Engineer: The target is a YjbQ family protein from Thermoprotei.

Target sequence: MKVLRIEEIRFLTYGPNKLFDITERATRLALGVAEGVLLLQAIGSTGALLLLPRNRGVLESYEHDLWDLVETLGWRHPGNAYAHLRSTLIGTTLALPIVGGEIPLNGAGIFFLENQPAMNRRRTVVAAVLTTSTL

Starting nanobody sequence: EVQLVESGGGLVQPGGSLRLSCAASGFLARIAQQHWVRQAPGKGLEWIGRITHYPYYDYAPSLKSLVTISRDNSKNTLYLQMNSLRAEDTATYYCVRLDTLFKLDSLHHWGQGTTVTVSS

Structure prediction before any mutation:
């Protein structure tokens, strides 16, 4: 496998516990790639990456349920410990196969989860395209 | 045209309570995701909480025991109840409607803000 490209997906977020659809920005990087892997890494420890249905009702339910999943108080590191723990539990990396020039998402979207209670937070997702073919 | 108008701010003594209002026009509050945020003098923006269409309610951890968000759909109005006010709660309070709930670099509609001063 060879690294074809490495790029940054930069955007502003609002939090906490808010989902951001990065699908189009991420999948554009796979254009012209017959076979390979798209690797995505959220930079920092208070944001996460996941695949979810692209449906408002589902996404808002997940935002609320994920907010409840990790208690916001009572951790040994008070303040934003819940944001770090939630990001650790969900994960900060996705590895997505590129098959036949496409990423098989089956109707799902690629989402960044903002876990910090912040407004206008600058976020970066690093995207690496690895290919099996010589270009 | 989307508009948000906050009201109910003013001077209050420590330990007091206030209820802030956000009157919405140009959209239906019952189907929107709206947020309360505040900005203390010389400080950055601080997220207070949100309400969704279901509704779901979520709050900043440091404020969870002190604030309550509610919505009156018949008046198209969002409320923020604040209790046990402290000097550090002195700020301009804004309500915000998200225009695009999940898209990157989206525009949001902000109210003009209402100022709360907590002082002896």
């Amino acid at each position: 496998m060879k690294v074809l490209r490495i790029e940054e997906i930069r955007f502003l977020t609002y939090g906490p516990n808010k989902l951001f659809d990065i699908t189009e920005r991420a999948t554009r990087l796979a254009l012209g790639v017959a076979e390979g892997v798209l690797l995505l890494q959220a930079i920092g420890s208070t944001g996460a990456l996941l695949l979810l249905p692209r449906n408002r009702g589902v996404l808002e339910s997940y935002e609320h349920d994920l907010w409840d999943l990790v208690e916001t108080l009572g951790w040994r590191h008070p303040g934003n410990a819940y944001a770090h723990l939630r990001s650790t539990l969900i994960g900060t990396t996705l590895a997505l196969p590129i098959v036949g020039g496409e990423i098989p998402l089956n109707g799902a979207g690629i989402f960044f989860l903002e876990n910090q209670p912040a407004m206008n937070r600058r976020r970066t997702v690093v995207a690496a395209v690895l290919t099996t073919s010589t270009l | 045209e989307v508009q948000l108008v906050e009201s109910g701010g003013g001077l209050v003594q420590p330990g007091g309570s206030l209820r802030l209002s956000c009157a919405a026009s140009g959209f239906l509050a019952r189907i929107a995701q709206q947020h309360w945020v505040r900005q203390a003098p010389g400080k950055g923006l601080e997220w207070i909480g949100r309400i969704t269409h279901y509704p779901y309610y979520d709050y900043a951890p440091s404020l969870k025991s002190l604030v309550t968000i509610s919505r009156d759909n018949s008046k198209n109005t969002l409320y923020l109840q604040m209790n046990s006010l402290r000097a550090e709660d002195t700020a301009t309070y804004y309500c915000v409607r998200l225009d695009t709930l999940f898209k990157l670099d989206s525009l949001h509609h902000w109210g003009q803000g209402t100022t709360v001063t907590v002082s002896s």

All structures and binding effects here are computed predictions, not measurements.

Does binding get worse or better with Asp105Phe in the binder's CDR3?

Analyst: Worse, the prediction says. Asp105 forms a salt bridge with target Arg25, which phenylalanine cannot do, and the mutant has no reliable pose. Losing that charge pair may be the cause. Asp105 stays.

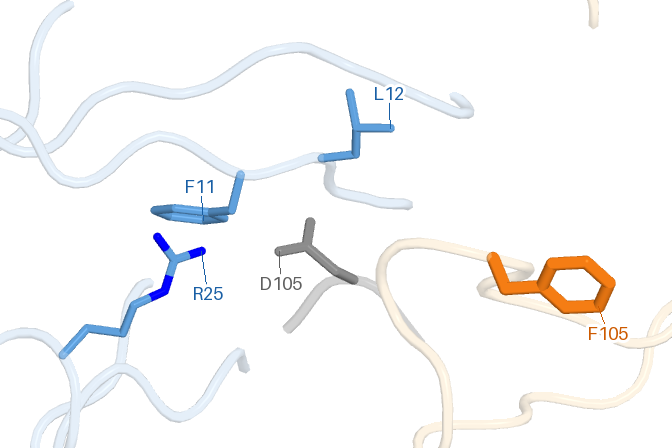
Asp105Phe overlaid on the earlier pose near target Phe11, Leu12 and Arg25, with the old side chain gray, the new one orange and target residues blue. In every panel, a dashed line is a polar contact in that particular model; the text follows the consensus of the predictions, so the two can differ.

Engineer: Will the target be bound less tightly after Leu104Thr, next door?

Analyst: Yes, less tightly, as modelled. Leu104 rests against target Phe11, Phe20, Ile22 and Arg25. Threonine is probably too small and polar for this largely greasy patch, though the mutant cannot be placed with confidence.

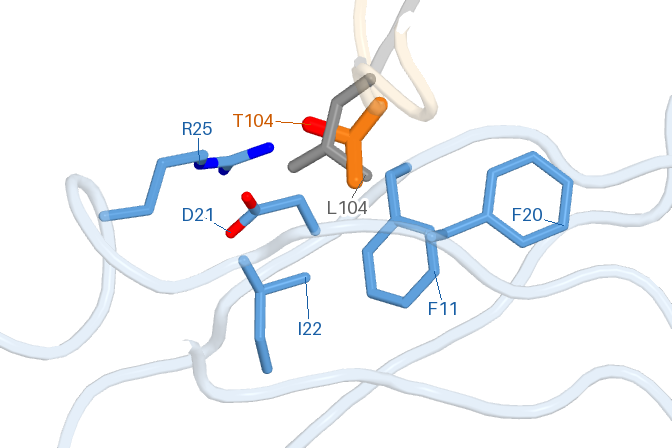
Leu104Thr beside target Phe11, Phe20, Ile22 and Arg25.

Engineer: Weaker or stronger: the binder with Gln33Glu in CDR1?

Analyst: Stronger, by prediction. A hydrogen bond to target Glu60 gives way to a salt bridge with target Lys18, which seems to outweigh having the target's negative Glu63 nearby. Glu33 is carried forward.

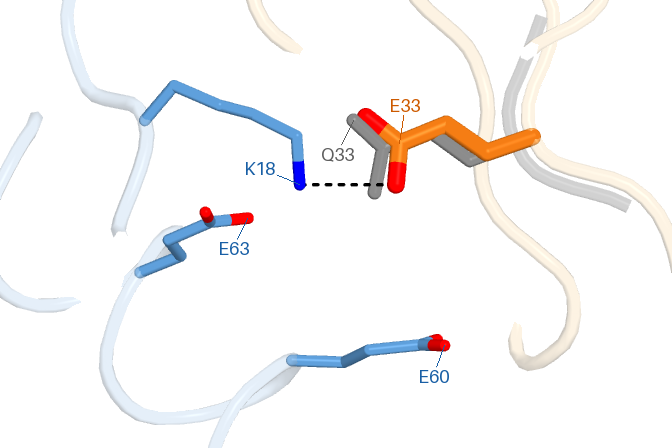
Gln33Glu among target Lys18, Glu60 and Glu63.

Engineer: With Arg50Ala/Tyr54Asn in CDR2, is binding tightened or loosened?

Analyst: Greatly loosened, by the look of the prediction. In the best design so far, Arg50 pairs with target Glu63, and Tyr54 lies against target Gly57 and Glu60. The shorter replacements may forfeit both interactions, but no dependable pose emerges, and neither mutation can be blamed alone.

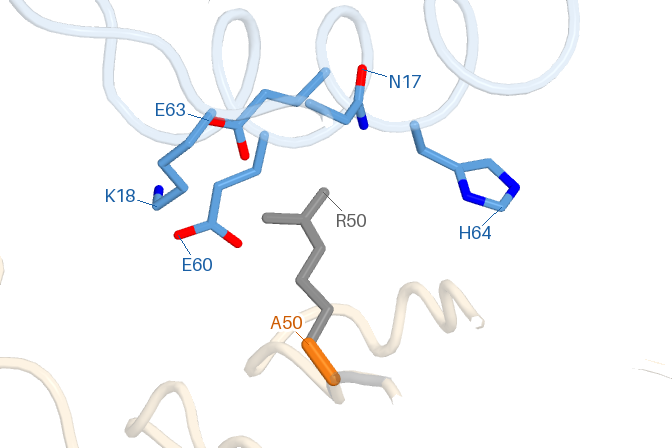
Arg50Ala overlaid on the earlier pose near target Asn17, Lys18 and Glu63.

Engineer: Does Leu104Phe reduce the binder's affinity?

Analyst: Yes, it reduces the predicted affinity, and the pose becomes uncertain. Since threonine also loses here, the patch around target Phe11, Phe20 and Ile22 appears to need leucine's size and shape as well as its greasiness.

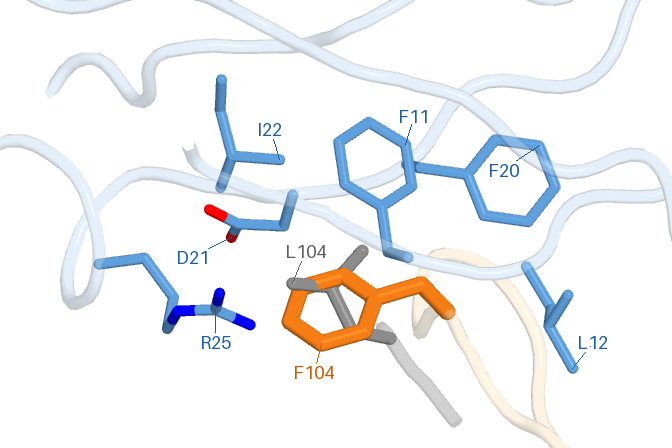
Leu104Phe beside target Phe11, Phe20, Ile22 and Arg25.

Engineer: Is binding worse or better with Leu98Asn in CDR3?

Analyst: Most likely worse, as computed. Leu98 leans on target Tyr14, and a polar amide is presumably a poorer partner for that ring. The mutant's own contacts are too uncertain to describe.

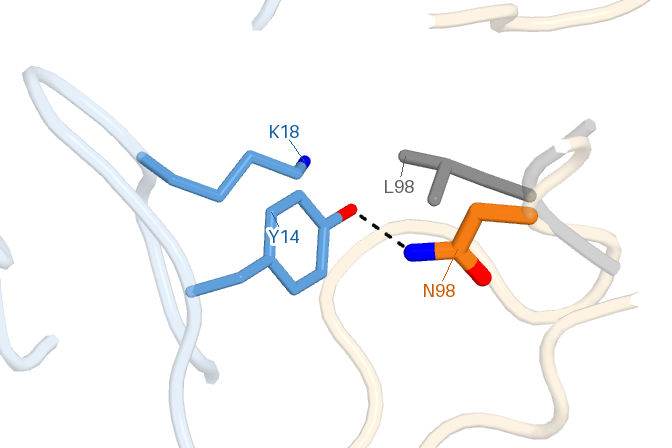
Leu98Asn near target Tyr14 and Lys18.

Engineer: Will the target be held less tightly after Asp58Tyr in CDR2?

Analyst: No, more tightly, according to the prediction. Asp58 hydrogen-bonds to target His64 and touches Trp67, but sits near the target's like-charged Asp68. Tyrosine packs against both His64 and Trp67 and hydrogen-bonds to the His64 backbone, while binder Arg50 gains hydrogen bonds to the backbone of target Pro16 and Asn17. Less repulsion and more packing plausibly both help. Tyr58 joins Glu33 in the best design so far.

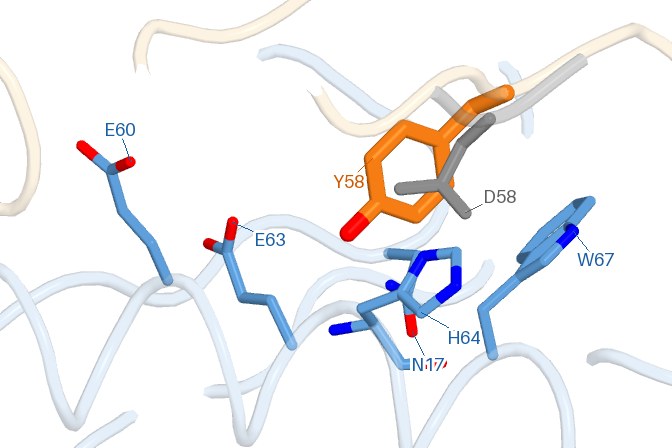
Asp58Tyr beside target His64 and Trp67.

Engineer: Is the binder weaker or stronger with Phe102Tyr in CDR3?

Analyst: Neither, as modelled. Both rings nestle against target Leu19, Arg56, Leu59 and Glu63, with a backbone hydrogen bond to target Asp21. Tyrosine adds hydrogen bonds to target Glu63 and the Glu60 backbone, perhaps only repaying the cost of taking its hydroxyl out of water. Phe102 stays.

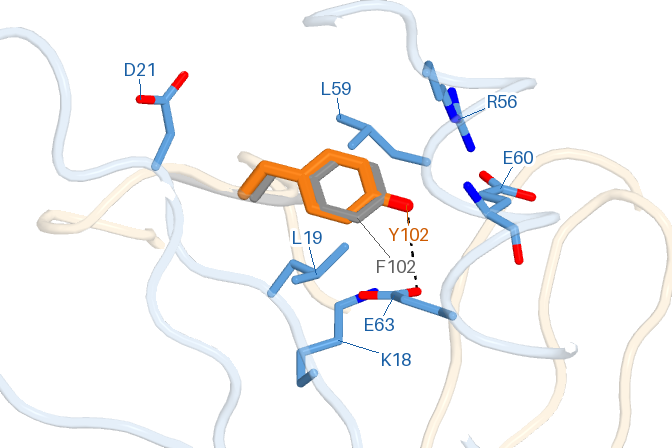
Phe102Tyr among target Leu19, Asp21, Arg56, Leu59, Glu60 and Glu63.

Engineer: Does Arg50Asp/Phe102Ile tighten or loosen binding?

Analyst: It loosens predicted binding sharply, leaving no trustworthy pose. Aspartate cannot replace Arg50's hydrogen bonds to the backbone of target Pro16 and Asn17, and isoleucine lacks the ring that meets target Leu19, Arg56 and Leu59. Either loss, or both, could be responsible.

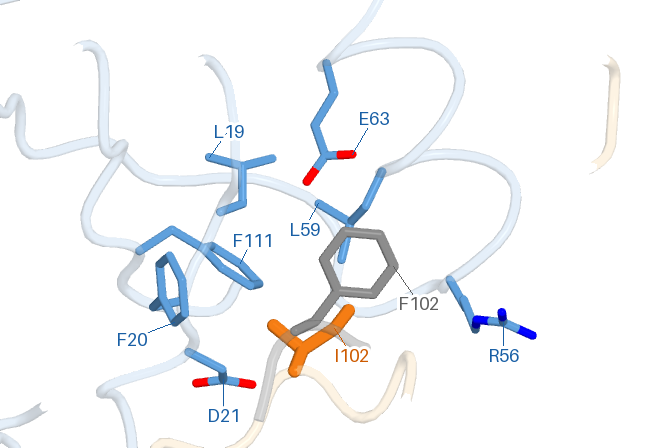
Phe102Ile near target Leu19, Arg56, Leu59 and Glu63.

Engineer: Does Leu104Glu lower affinity for the target?

Analyst: Yes, it lowers the computed affinity. Glutamate gains a salt bridge with target Arg25 and still touches Phe11, but loses target Phe20 and Ile22. Binder Leu45 and His108 also lose contacts. The charge pair apparently cannot make up for leucine's nonpolar fit.

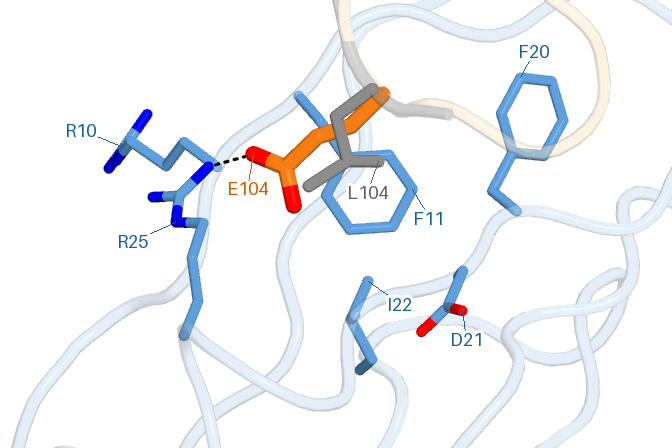
Leu104Glu beside target Phe11, Phe20, Ile22 and Arg25.

Engineer: Does binding get worse or better with Tyr59Ile in CDR2?

Analyst: Most likely neither, the prediction suggests. Either side chain only grazes target Trp67, so there is probably little to gain or lose. Tyr59 remains.

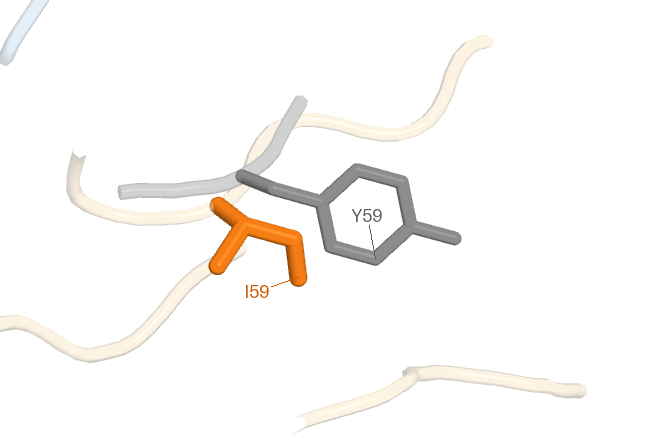
Tyr59Ile, with no target residue close enough to be drawn.

Engineer: Will the target be bound less tightly after Tyr54His?

Analyst: No, about equally tightly, as modelled. Both rings lie against target Glu60. Histidine adds a hydrogen bond to it without evident benefit, so Tyr54 is kept.

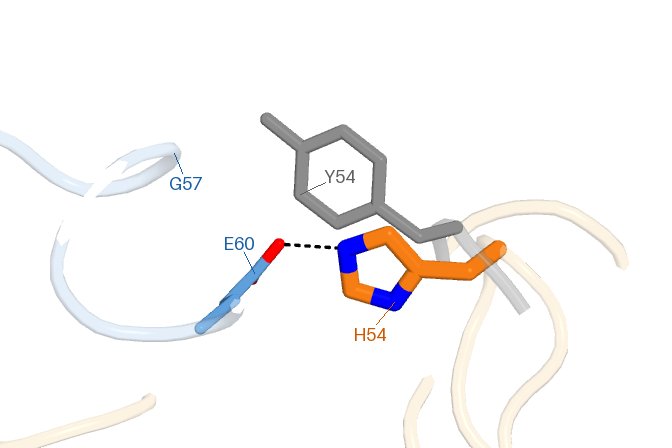
Tyr54His beside target Gly57 and Glu60.

Engineer: Weaker or stronger: the binder with Leu98Val/Ser106Phe in CDR3?

Analyst: Stronger, by prediction. Valine keeps leucine's contact with target Tyr14. Ser106 has no lasting contact, whereas phenylalanine reaches target Leu12, Thr13, Tyr14 and Phe20. Binder Glu33 also gains a hydrogen bond to Tyr14. The new aromatic packing is a plausible cause, but the mutations come together, so neither earns sole credit. Both are carried forward.

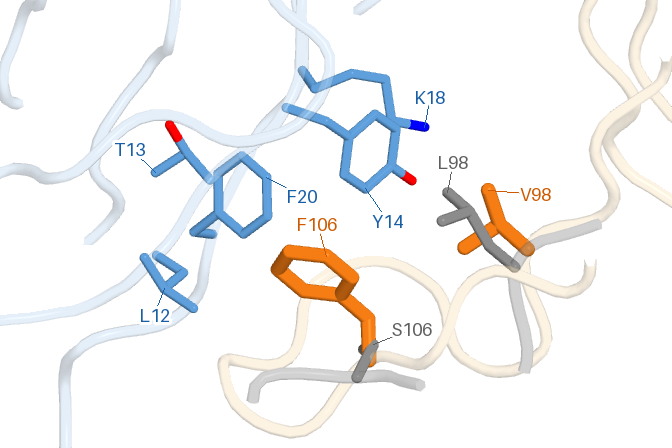
Leu98Val/Ser106Phe near target Leu12, Thr13, Tyr14 and Phe20.

Engineer: With Val98Met, is binding tightened or loosened?

Analyst: Seemingly neither, as computed. Methionine keeps target Tyr14 and reaches target Met119, while contacts elsewhere come and go, with binder Leu104 losing target Phe20. The position seems to tolerate different nonpolar side chains. Val98 stays.

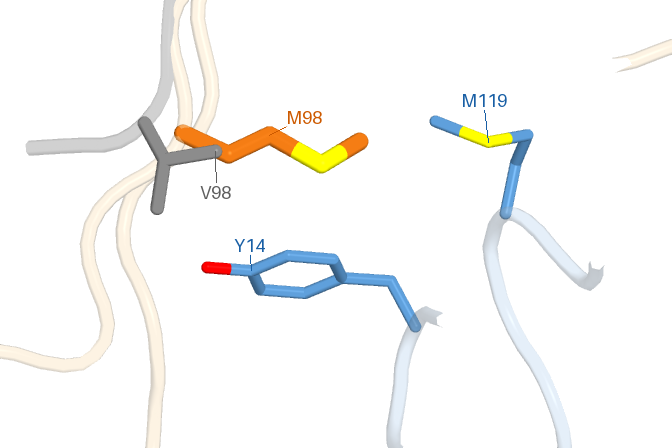
Val98Met near target Tyr14 and Met119.

Engineer: Does Tyr56Arg in CDR2 reduce affinity?

Analyst: No, it leaves predicted affinity about as is. Tyr56 touches target His64. Arginine does too, adding a hydrogen bond to its backbone, contact with target Trp67 and a salt bridge with target Asp68. However, binder Tyr58 loses its hydrogen bonds to His64, which may cancel the gain. Tyr56 is retained.

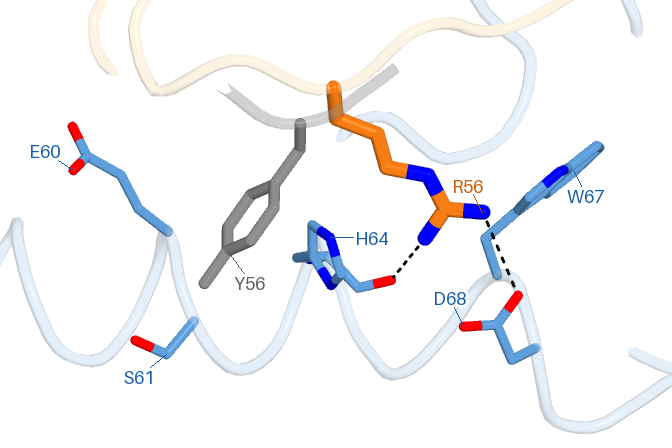
Tyr56Arg beside target His64, Trp67 and Asp68.

Engineer: Is binding worse or better with Glu33Lys?

Analyst: Far worse, the prediction says. Glu33 hydrogen-bonds to target Tyr14 and pairs with target Lys18. The mutant has no convincing pose, but reversing the charge probably turns attraction to Lys18 into repulsion. That fits glutamate also beating neutral glutamine.

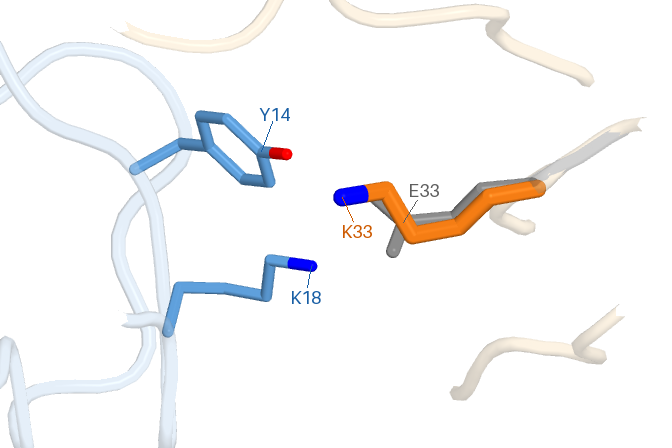
Glu33Lys overlaid on the earlier pose near target Tyr14 and Lys18.

Engineer: With Val98 and Phe106 now in the binder, will Tyr54His hold the target less tightly?

Analyst: No, about equally tightly, as predicted before. Histidine again adds a hydrogen bond to target Glu60, while binder Tyr58 loses one to the backbone of target His64. Tyr54 stays.

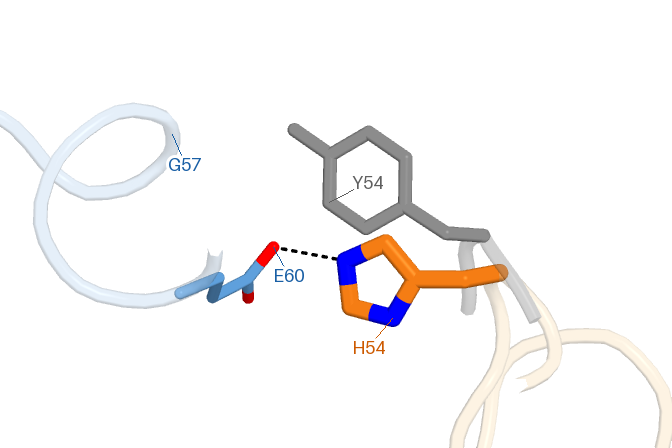
Tyr54His near target Gly57 and Glu60.

Engineer: Which design is best overall?

Analyst: The one carrying Gln33Glu/Asp58Tyr/Leu98Val/Ser106Phe. It is predicted to bind far better than the starting nanobody, with moderate confidence in its modelled interface.

Final sequence: EVQLVESGGGLVQPGGSLRLSCAASGFLARIAEQHWVRQAPGKGLEWIGRITHYPYYYYAPSLKSLVTISRDNSKNTLYLQMNSLRAEDTATYYCVRVDTLFKLDFLHHWGQGTTVTVSS

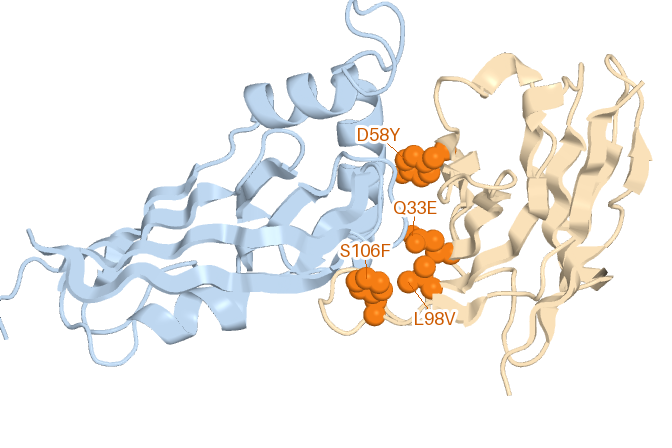
The final complex, with the target pale blue, the binder pale orange and side chains that differ from the start as orange spheres.

Engineer: What does this target want from a binder?

Analyst: The predictions favor a CDR3 with well-fitted nonpolar side chains. That means leucine at 104 against target Phe11, Phe20 and Ile22, and an aromatic ring at 102 against target Leu19, Arg56 and Leu59. Around target Tyr14, they favor valine or methionine at 98 together with phenylalanine at 106.

Elsewhere on the binder, they favor glutamate at 33 facing target Lys18, and tyrosine at 58 against target His64 and Trp67. Binder Arg50 looks worth keeping, although the evidence comes only from double mutants. The binder's framework also touches the target, through Val37, Trp47 and Pro61.

They argue against lysine at binder position 33, asparagine at 98, phenylalanine in place of Asp105, and a polar, charged or bulkier residue at 104. Extra polar contacts at 54, 56 and 102 bring no clear predicted gain, so a new bond should be weighed against whatever it displaces.